The site on this gammaproteobacterial thioredoxin poses a mixed chemical problem: a binder must cover exposed tryptophan, proline and methionine side chains while satisfying the polar backbone of the loops around them. All structures and outcomes here are computed, and experiments might show something different.

Target thioredoxin: MTNQVIKLNDQNFESLNKKDAKLVVRLWAEWCAPCQMMSPIYEQVADNLADENIIMGELNIDDFPSVAAKLAVRSIPTVVVFKNGKEINRSVGMMPAPELQALILKD

Starting nanobody: EVQLVESGGGLVQPGGSLTLSCAASGFTFSIRIMAWYRQAPGKKRELVAGILTDGSTYYADSVKGRFTISRDNAKNSVYLQMNSLRAEDTAVYYCAASPDSLSPSSGRGQYWGQGTLVTVSS

Co-folded model of the target and the binder:
């Protein structure tokens, strides 16, 4: 676990999504093998983007189902990118670090 | 019918070794991520090891250097070699087969075995 990935909950998701930064949300669950195997990839990308104005978060869908419902998540793992409180990108399934980084940096 | 059948569990002394096997049928094995989970009494089920379709592997920190996952696509089987076993490795071990993404409401498309008990005890 790195200090670069924030554990999201129903309280901090809303407040972090209001900041003047991109918010990246990875949706996952403990029973989801591809989700768990994606974790080191996500942490690598978080480390690579540490100097950017980007908040890297993850949300456990079983612990916070109301947030997962708000985001209309239909498959996991899913990465959703927010800018100015609005979703600008989304991708479903495992992906390698270069693809994930490109998704996050895209405008 | 989808089946994942684990075998190889048993009682072993600390420092000992076991090999778990999982025989799969009823789905296309070669395109699945294969994983081993374990659940100790009173604890959540946790991912232990995974192996991707290209053969790359994942291990939980608690088992790195001691456990080795492998797969044999010709035999539709996945294995977990467990060495240097400790009391804290005592658990029911489950084989799982997964696509690269899953429905959050049902987990449909991820398959589970019934589990095999590993007891590490002096």
């Amino acid at each position: 676990m790195t200090n670069q990935v924030i554990k999201l909950n129903d309280q901090n998701f809303e407040s972090l999504n209001k900041k003047d930064a991109k918010l990246v949300v990875r949706l996952w669950a403990e029973w989801c093998a591809p989700c768990q195997m994606m974790s080191p990839i996500y942490e690598q990308v978080a480390d690579n983007l540490a100097d950017e104005n980007i908040i890297m978060g993850e949300l456990n869908i079983d612990d916070f189902p109301s947030v997962a419902a708000k985001l209309a998540v239909r498959s996991i793992p899913t990465v959703v990118v927010f800018k100015n409180g609005k979703e600008i990108n989304r991708s479903v399934g495992m992906m390698p670090a270069p693809e994930l980084q490109a998704l996050i940096l895209k405008d | 019918e989808v089946q994942l059948v684990e075998s190889g569990g048993g009682l072993v002394q600390p420092g000992g070794s076991l090999t778990l096997s999982c025989a799969a049928s009823g789905f296309t094995f070669s395109i699945r991520i294969m994983a081993w989970y374990r659940q100790a009494p009173g604890k959540k089920r946790e991912l232990v090891a995974g192996i991707l379709t290209d053969g790359s592997t994942y291990y939980a920190d608690s088992v790195k250097g001691r456990f080795t996952i492998s797969r044999d696509n010709a035999k539709n089987s996945v294995y977990l070699q467990m060495n240097s076993l400790r009391a804290e490795d005592t658990a029911v071990y489950y084989c799982a087969a997964s696509p690269d993404s899953l429905s959050p409401s049902s987990g449909r498309g991820q398959y589970w075995g019934q589990g095999t008990l590993v007891t590490v005890s002096s």

Numbering is sequential along each chain rather than by an antibody scheme. Initially, the nanobody's CDR3 loop places Leu102 against target Trp31, Cys32 and Pro34, while CDR1 and CDR2 cover target Met37 and Met94. Each trial mutates the parent, the best design so far, which changes only when outscored.

## Trial 1

Asp100Trp with Leu102His is predicted to impair binding. In the parent, Leu102 supplies both nonpolar packing and backbone hydrogen bonds to target Ser75 and Ile76. Polar histidine may suit that patch less well, but the variant cannot be placed reliably, and the bulky tryptophan could also be responsible.

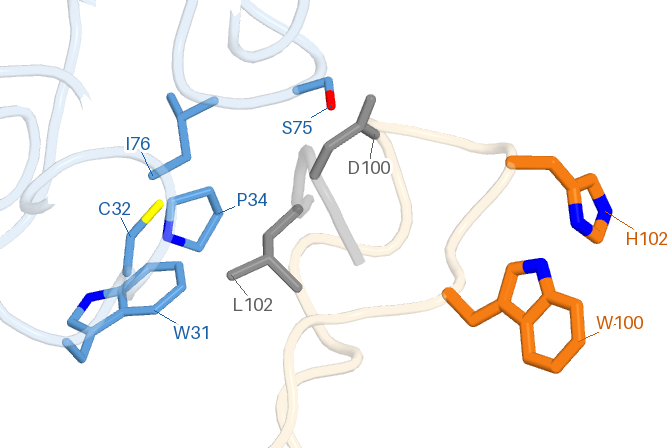
Leu102His and Asp100Trp on the parent's pose, with old side chains gray, new ones orange and target residues, including Trp31 and Ile76, blue. These views use one predicted model apiece and draw its polar contacts as dashes; only those that persist from model to model count as bonds in the text.

## Trial 2

Pro104Gly with Gln110Gly scores far below the parent. Pro104 rested against target residues 73 to 75, and Gln110 hydrogen-bonded to the backbone of target Trp31 and Ala33. Glycines remove both side chains and may loosen CDR3; no dependable pose emerges.

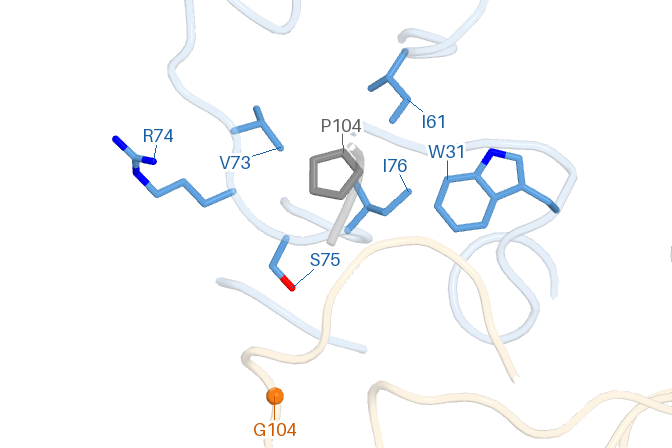
Pro104Gly on the parent's pose, near target Val73, Arg74 and Ser75.

## Trial 3

Ile51Leu, Leu102His and Pro104Glu together greatly underperform in silico. Ile51 in CDR2 only grazed target Met37, so making two CDR3 packing residues polar is the likelier cause, although the variant's placement is uncertain.

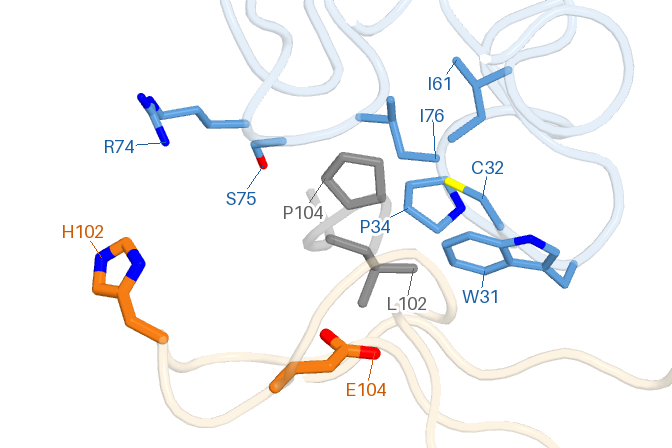
Pro104Glu and Leu102His on the parent's pose, beside target Trp31 and Arg74.

## Trial 4

Leu102Ser with Ser103Met is predicted to improve binding. Met103 takes over from Leu102, covering target Trp31, Cys32 and Pro34 and pairing with the backbone of target Ile76, while Ser102 makes only light contact. Ser101 and Ser105 gain backbone hydrogen bonds to target Met94 and Arg74, respectively. This shift in register plausibly outweighs the lost salt bridge between framework Lys44 and target Glu30. Both mutations are carried forward.

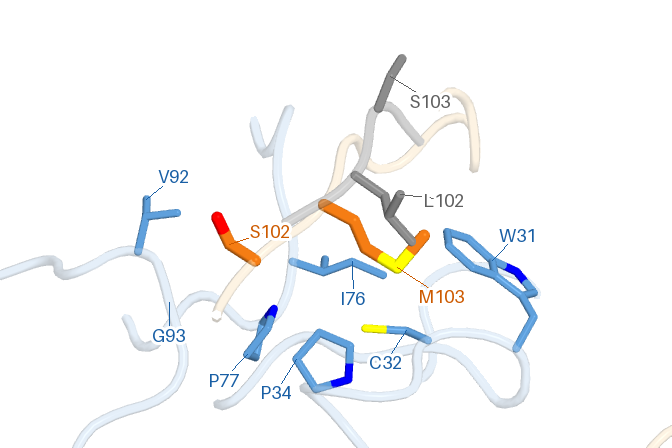
Leu102Ser and Ser103Met near target Trp31, Pro34 and Ile76, with the old binder laid onto the new pose.

## Trial 5

The combination of Ser101Gly, Pro104Arg and Gly107Leu is far inferior to the new parent by the score. Of these positions, only 101 made a firm contact, through its backbone to target Met94. Altered glycine and proline content may reshape the loop, but there is no trustworthy pose to check.

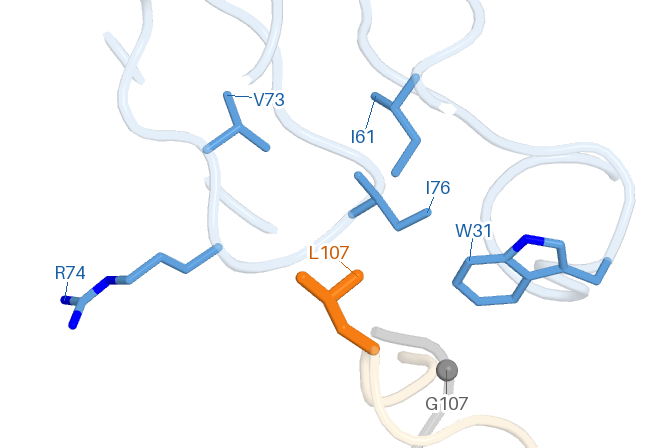
Gly107Leu on the parent's pose, near target Trp31 and Ile61.

## Trial 6

Ser98His with Gln110Glu scores below the parent. His98 sits more fully against target Ala33 and Pro34 than serine did, but Glu110 loses the hydrogen bond to the backbone of target Trp31, consistent with a carboxylate's inability to donate one. Framework Tyr37 also loses its bond to target Ala33.

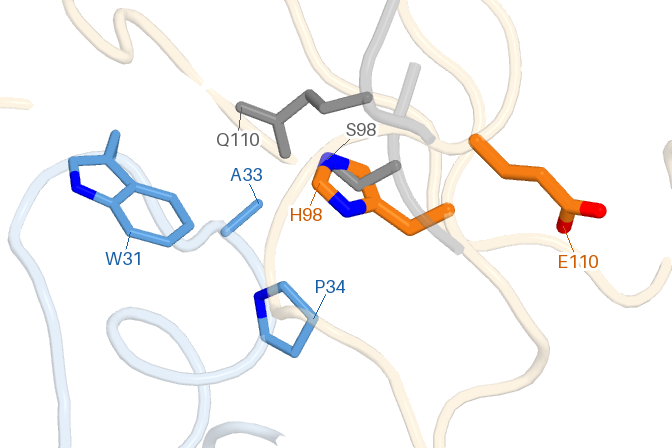
Ser98His and Gln110Glu beside target Trp31, Ala33 and Pro34.

## Trial 7

With Ile33Val, Ile51Tyr and Ser105Arg, the design is expected to be a weaker binder. Arg105 keeps the backbone pairing with target Arg74 and reaches target Ile61 and Pro65. However, the shorter Val33 in CDR1 loses its packing against target Pro34, and Tyr51 makes no lasting contact. Added contacts alone do not ensure a better prediction.

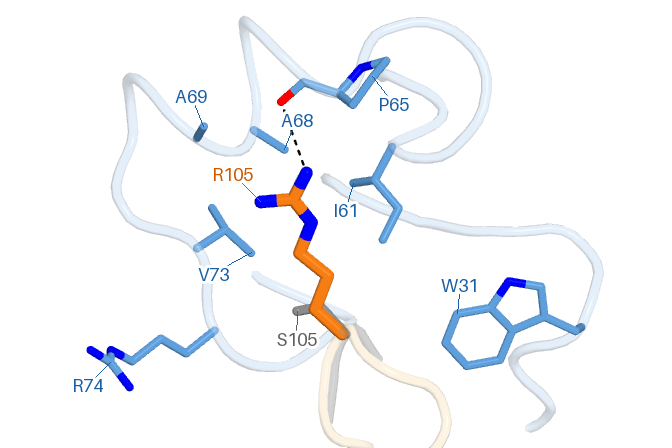
Ser105Arg with target Ile61, Pro65 and Arg74.

## Trial 8

Ser98Ala, Met103Ser and Gln110Ala are predicted to impair binding severely. The complex is not reliably modelled, but serine is probably too small to replace methionine over target Trp31, Cys32 and Pro34, and alanine lacks glutamine's hydrogen-bonding amide.

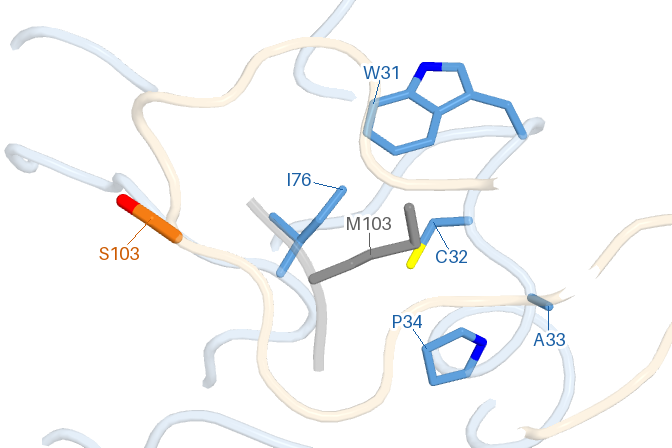
Met103Ser on the parent's pose, facing target Trp31, Cys32 and Pro34.

## Trial 9

Arg32Ile, Ser98His and Pro104Ser together outperform the parent in silico. His98 meets target Ala33, framework Leu47 gains target Trp31 and Ala33, and Ser101 settles against target Met94. Ile32 in CDR1, like the arginine, has no stable contact, and position 104 remains peripheral. The added packing may compensate for hydrogen bonds lost by Tyr37 and Gln110, though no mutation can be credited alone. All three enter the parent.

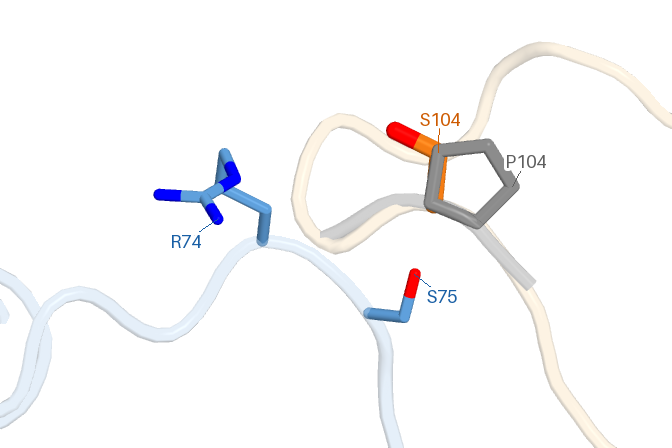
Pro104Ser beside target Arg74 and Ser75.

## Trial 10

The variant with Ser101Phe, Ser104Gly and Gly107Arg scores far below this parent. Arg107 gains a salt bridge to target Asp62, but the binder shifts, Phe101 loses the hydrogen bonds to target Met94, and Met103 no longer packs against target Trp31 and Cys32. The new charge pair apparently cannot replace these central contacts.

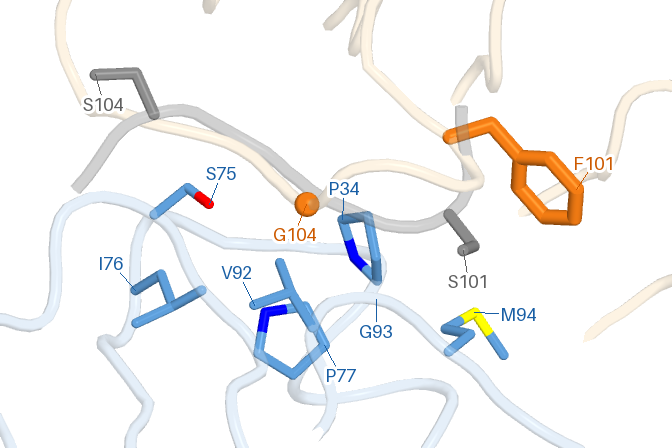
Ser101Phe and Ser104Gly with target Ile76, Gly93 and Met94.

## Trial 11

Ser102Tyr, Met103Ser and Ser104Asp are expected to give a much weaker binder. In a shifted pose, Tyr102 takes over the contacts with target Cys32, Pro34 and Ile76, but not Trp31. Framework Tyr37 and Leu47 also lose their hold on that tryptophan, suggesting that uncovering it is costly.

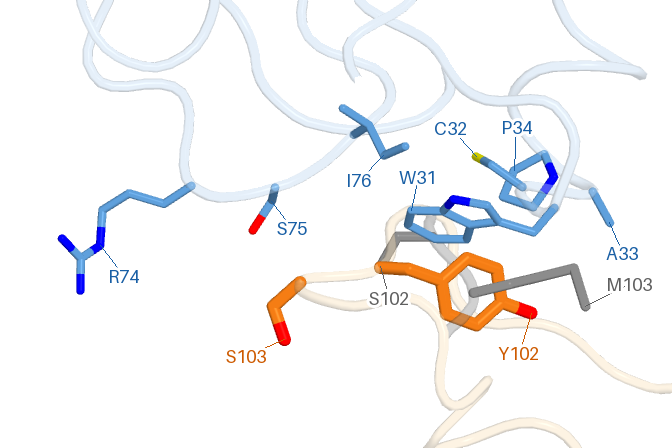
Ser102Tyr and Met103Ser near target Trp31 and Pro34, with the old binder laid onto the new pose.

## Trial 12

His98Met, Ser101Pro and Met103Asp underperform heavily in silico. No credible pose results, though chemistry suggests two liabilities: proline has no backbone NH to offer target Met94, and aspartate brings charge to the nonpolar patch that Met103 covered.

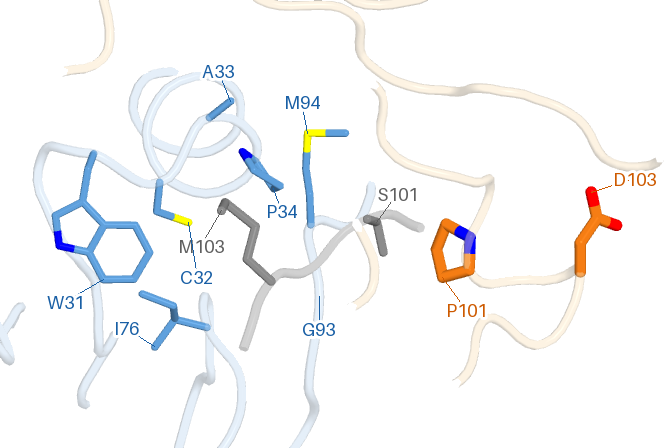
Met103Asp and Ser101Pro on the parent's pose, near target Trp31 and Met94.

## Trial 13

Ser102Tyr with Met103Ser is far inferior by the score. The binding geometry is unresolved, but the pair is unfavorable even without the Ser104Asp of trial 11. A neighboring tyrosine seems a poor substitute for methionine against target Trp31, Cys32 and Pro34.

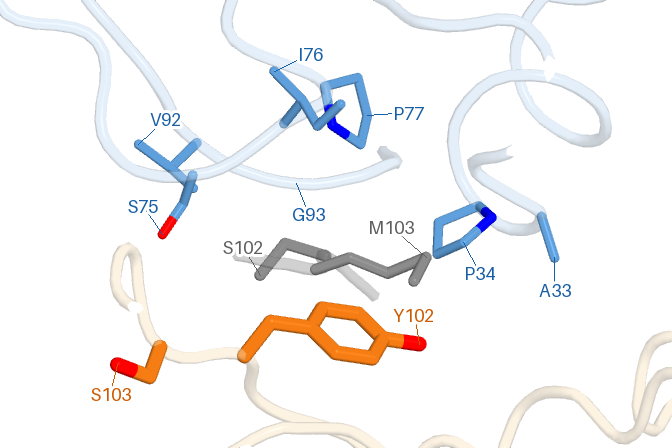
Ser102Tyr and Met103Ser on the parent's pose, beside target Pro34 and Ile76.

## Trial 14

Ser101Met, Ser104Phe and Ser105Asp are predicted to impair binding greatly. Ser101 and Ser105 hydrogen-bonded to the target backbone at Met94 and at Val73 and Arg74. Larger residues may crowd this close approach, and aspartate lacks serine's hydroxyl donor, but the pose is too uncertain to confirm either.

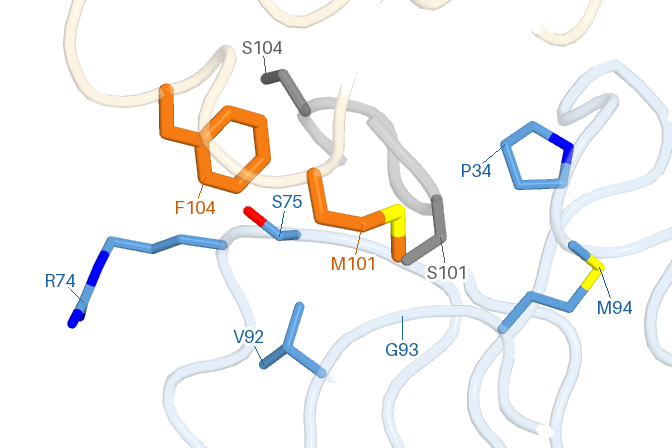
Ser101Met and Ser104Phe on the parent's pose, near target Arg74 and Met94.

## Trial 15

Ser104Arg with Gly107Phe scores far below the parent. Ser104 only brushed the target around Arg74, as Gly107 did at target Trp31. With no reliable model of the variant complex, these light contacts leave the result unexplained.

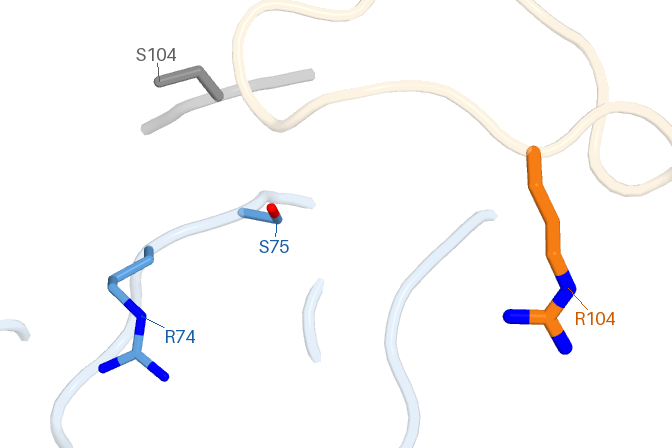
Ser104Arg on the parent's pose, beside target Arg74 and Ser75.

## Trial 16

Tyr58Leu, Asp100Trp and Ser106Phe yield a much weaker predicted binder. Leu58 in CDR2 keeps target Gln36 and adds Met37, while Leu47 loses target Trp31. Both new aromatics, like the residues they replace, hardly engage the target. These modest changes do not account for so large a drop.

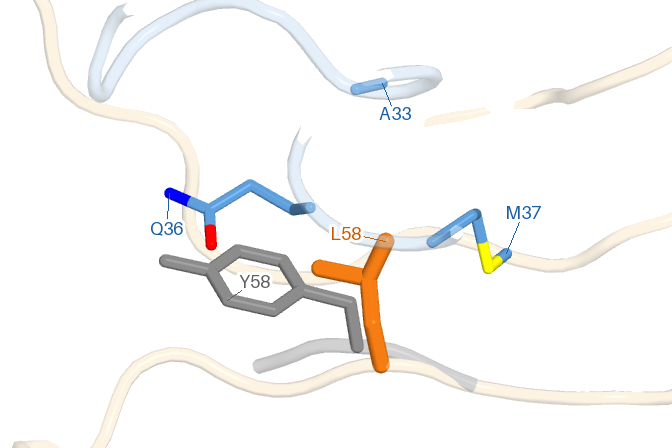
Tyr58Leu with target Ala33, Gln36 and Met37.

## Trial 17

Met103Leu with Ser105Glu greatly underperforms in silico. Branched leucine may fit against target Trp31 and Pro34 less well than flexible methionine, or glutamate may disrupt the bonds to target Val73 and Arg74. The variant has no convincing pose, and the two effects cannot be separated.

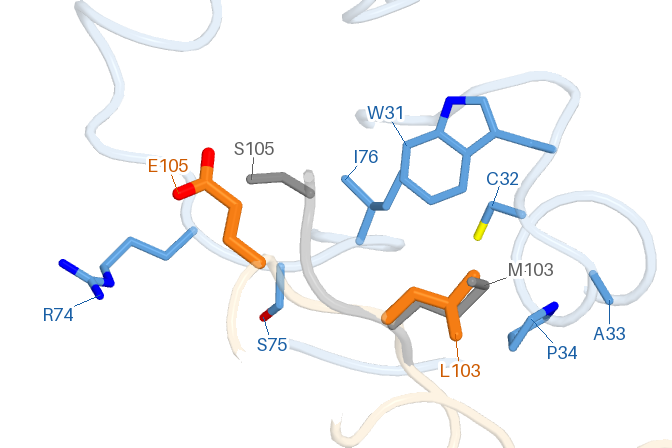
Met103Leu and Ser105Glu on the parent's pose, near target Trp31 and Arg74.

## What the predictions favor

The best design comes from trial 9 and carries Arg32Ile, Ser98His, Leu102Ser, Ser103Met and Pro104Ser. It scores far above the start, and its interface is predicted with moderate confidence.

Final nanobody: EVQLVESGGGLVQPGGSLTLSCAASGFTFSIIIMAWYRQAPGKKRELVAGILTDGSTYYADSVKGRFTISRDNAKNSVYLQMNSLRAEDTAVYYCAAHPDSSMSSSGRGQYWGQGTLVTVSS

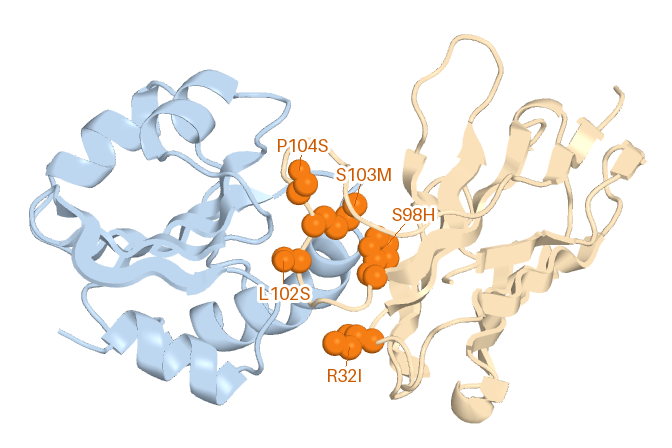
The final complex, with the target pale blue, the binder pale orange and the mutated side chains as orange spheres.

The predictions favor a CDR3 that pairs with the target backbone at three points: binder 101 with Met94, 103 with Ile76 and 105 with Arg74. They prefer nonpolar, flexible methionine at 103, covering target Trp31, Cys32 and Pro34, flanked by small serines. Around this loop, His98 meets target Ala33, hydrophobic Ile33, Leu47 and Leu52 cover the target's tryptophan, proline and methionines, and Tyr37 hydrogen-bonds to the backbone of target Trp31.

Because every trial combines mutations, the cautions are inferences. The predictions disfavor a small or charged residue at 103, replacing the serines at 101 and 105, adding bulk at 100, 104 or 107, and gaining peripheral salt bridges at the expense of central packing.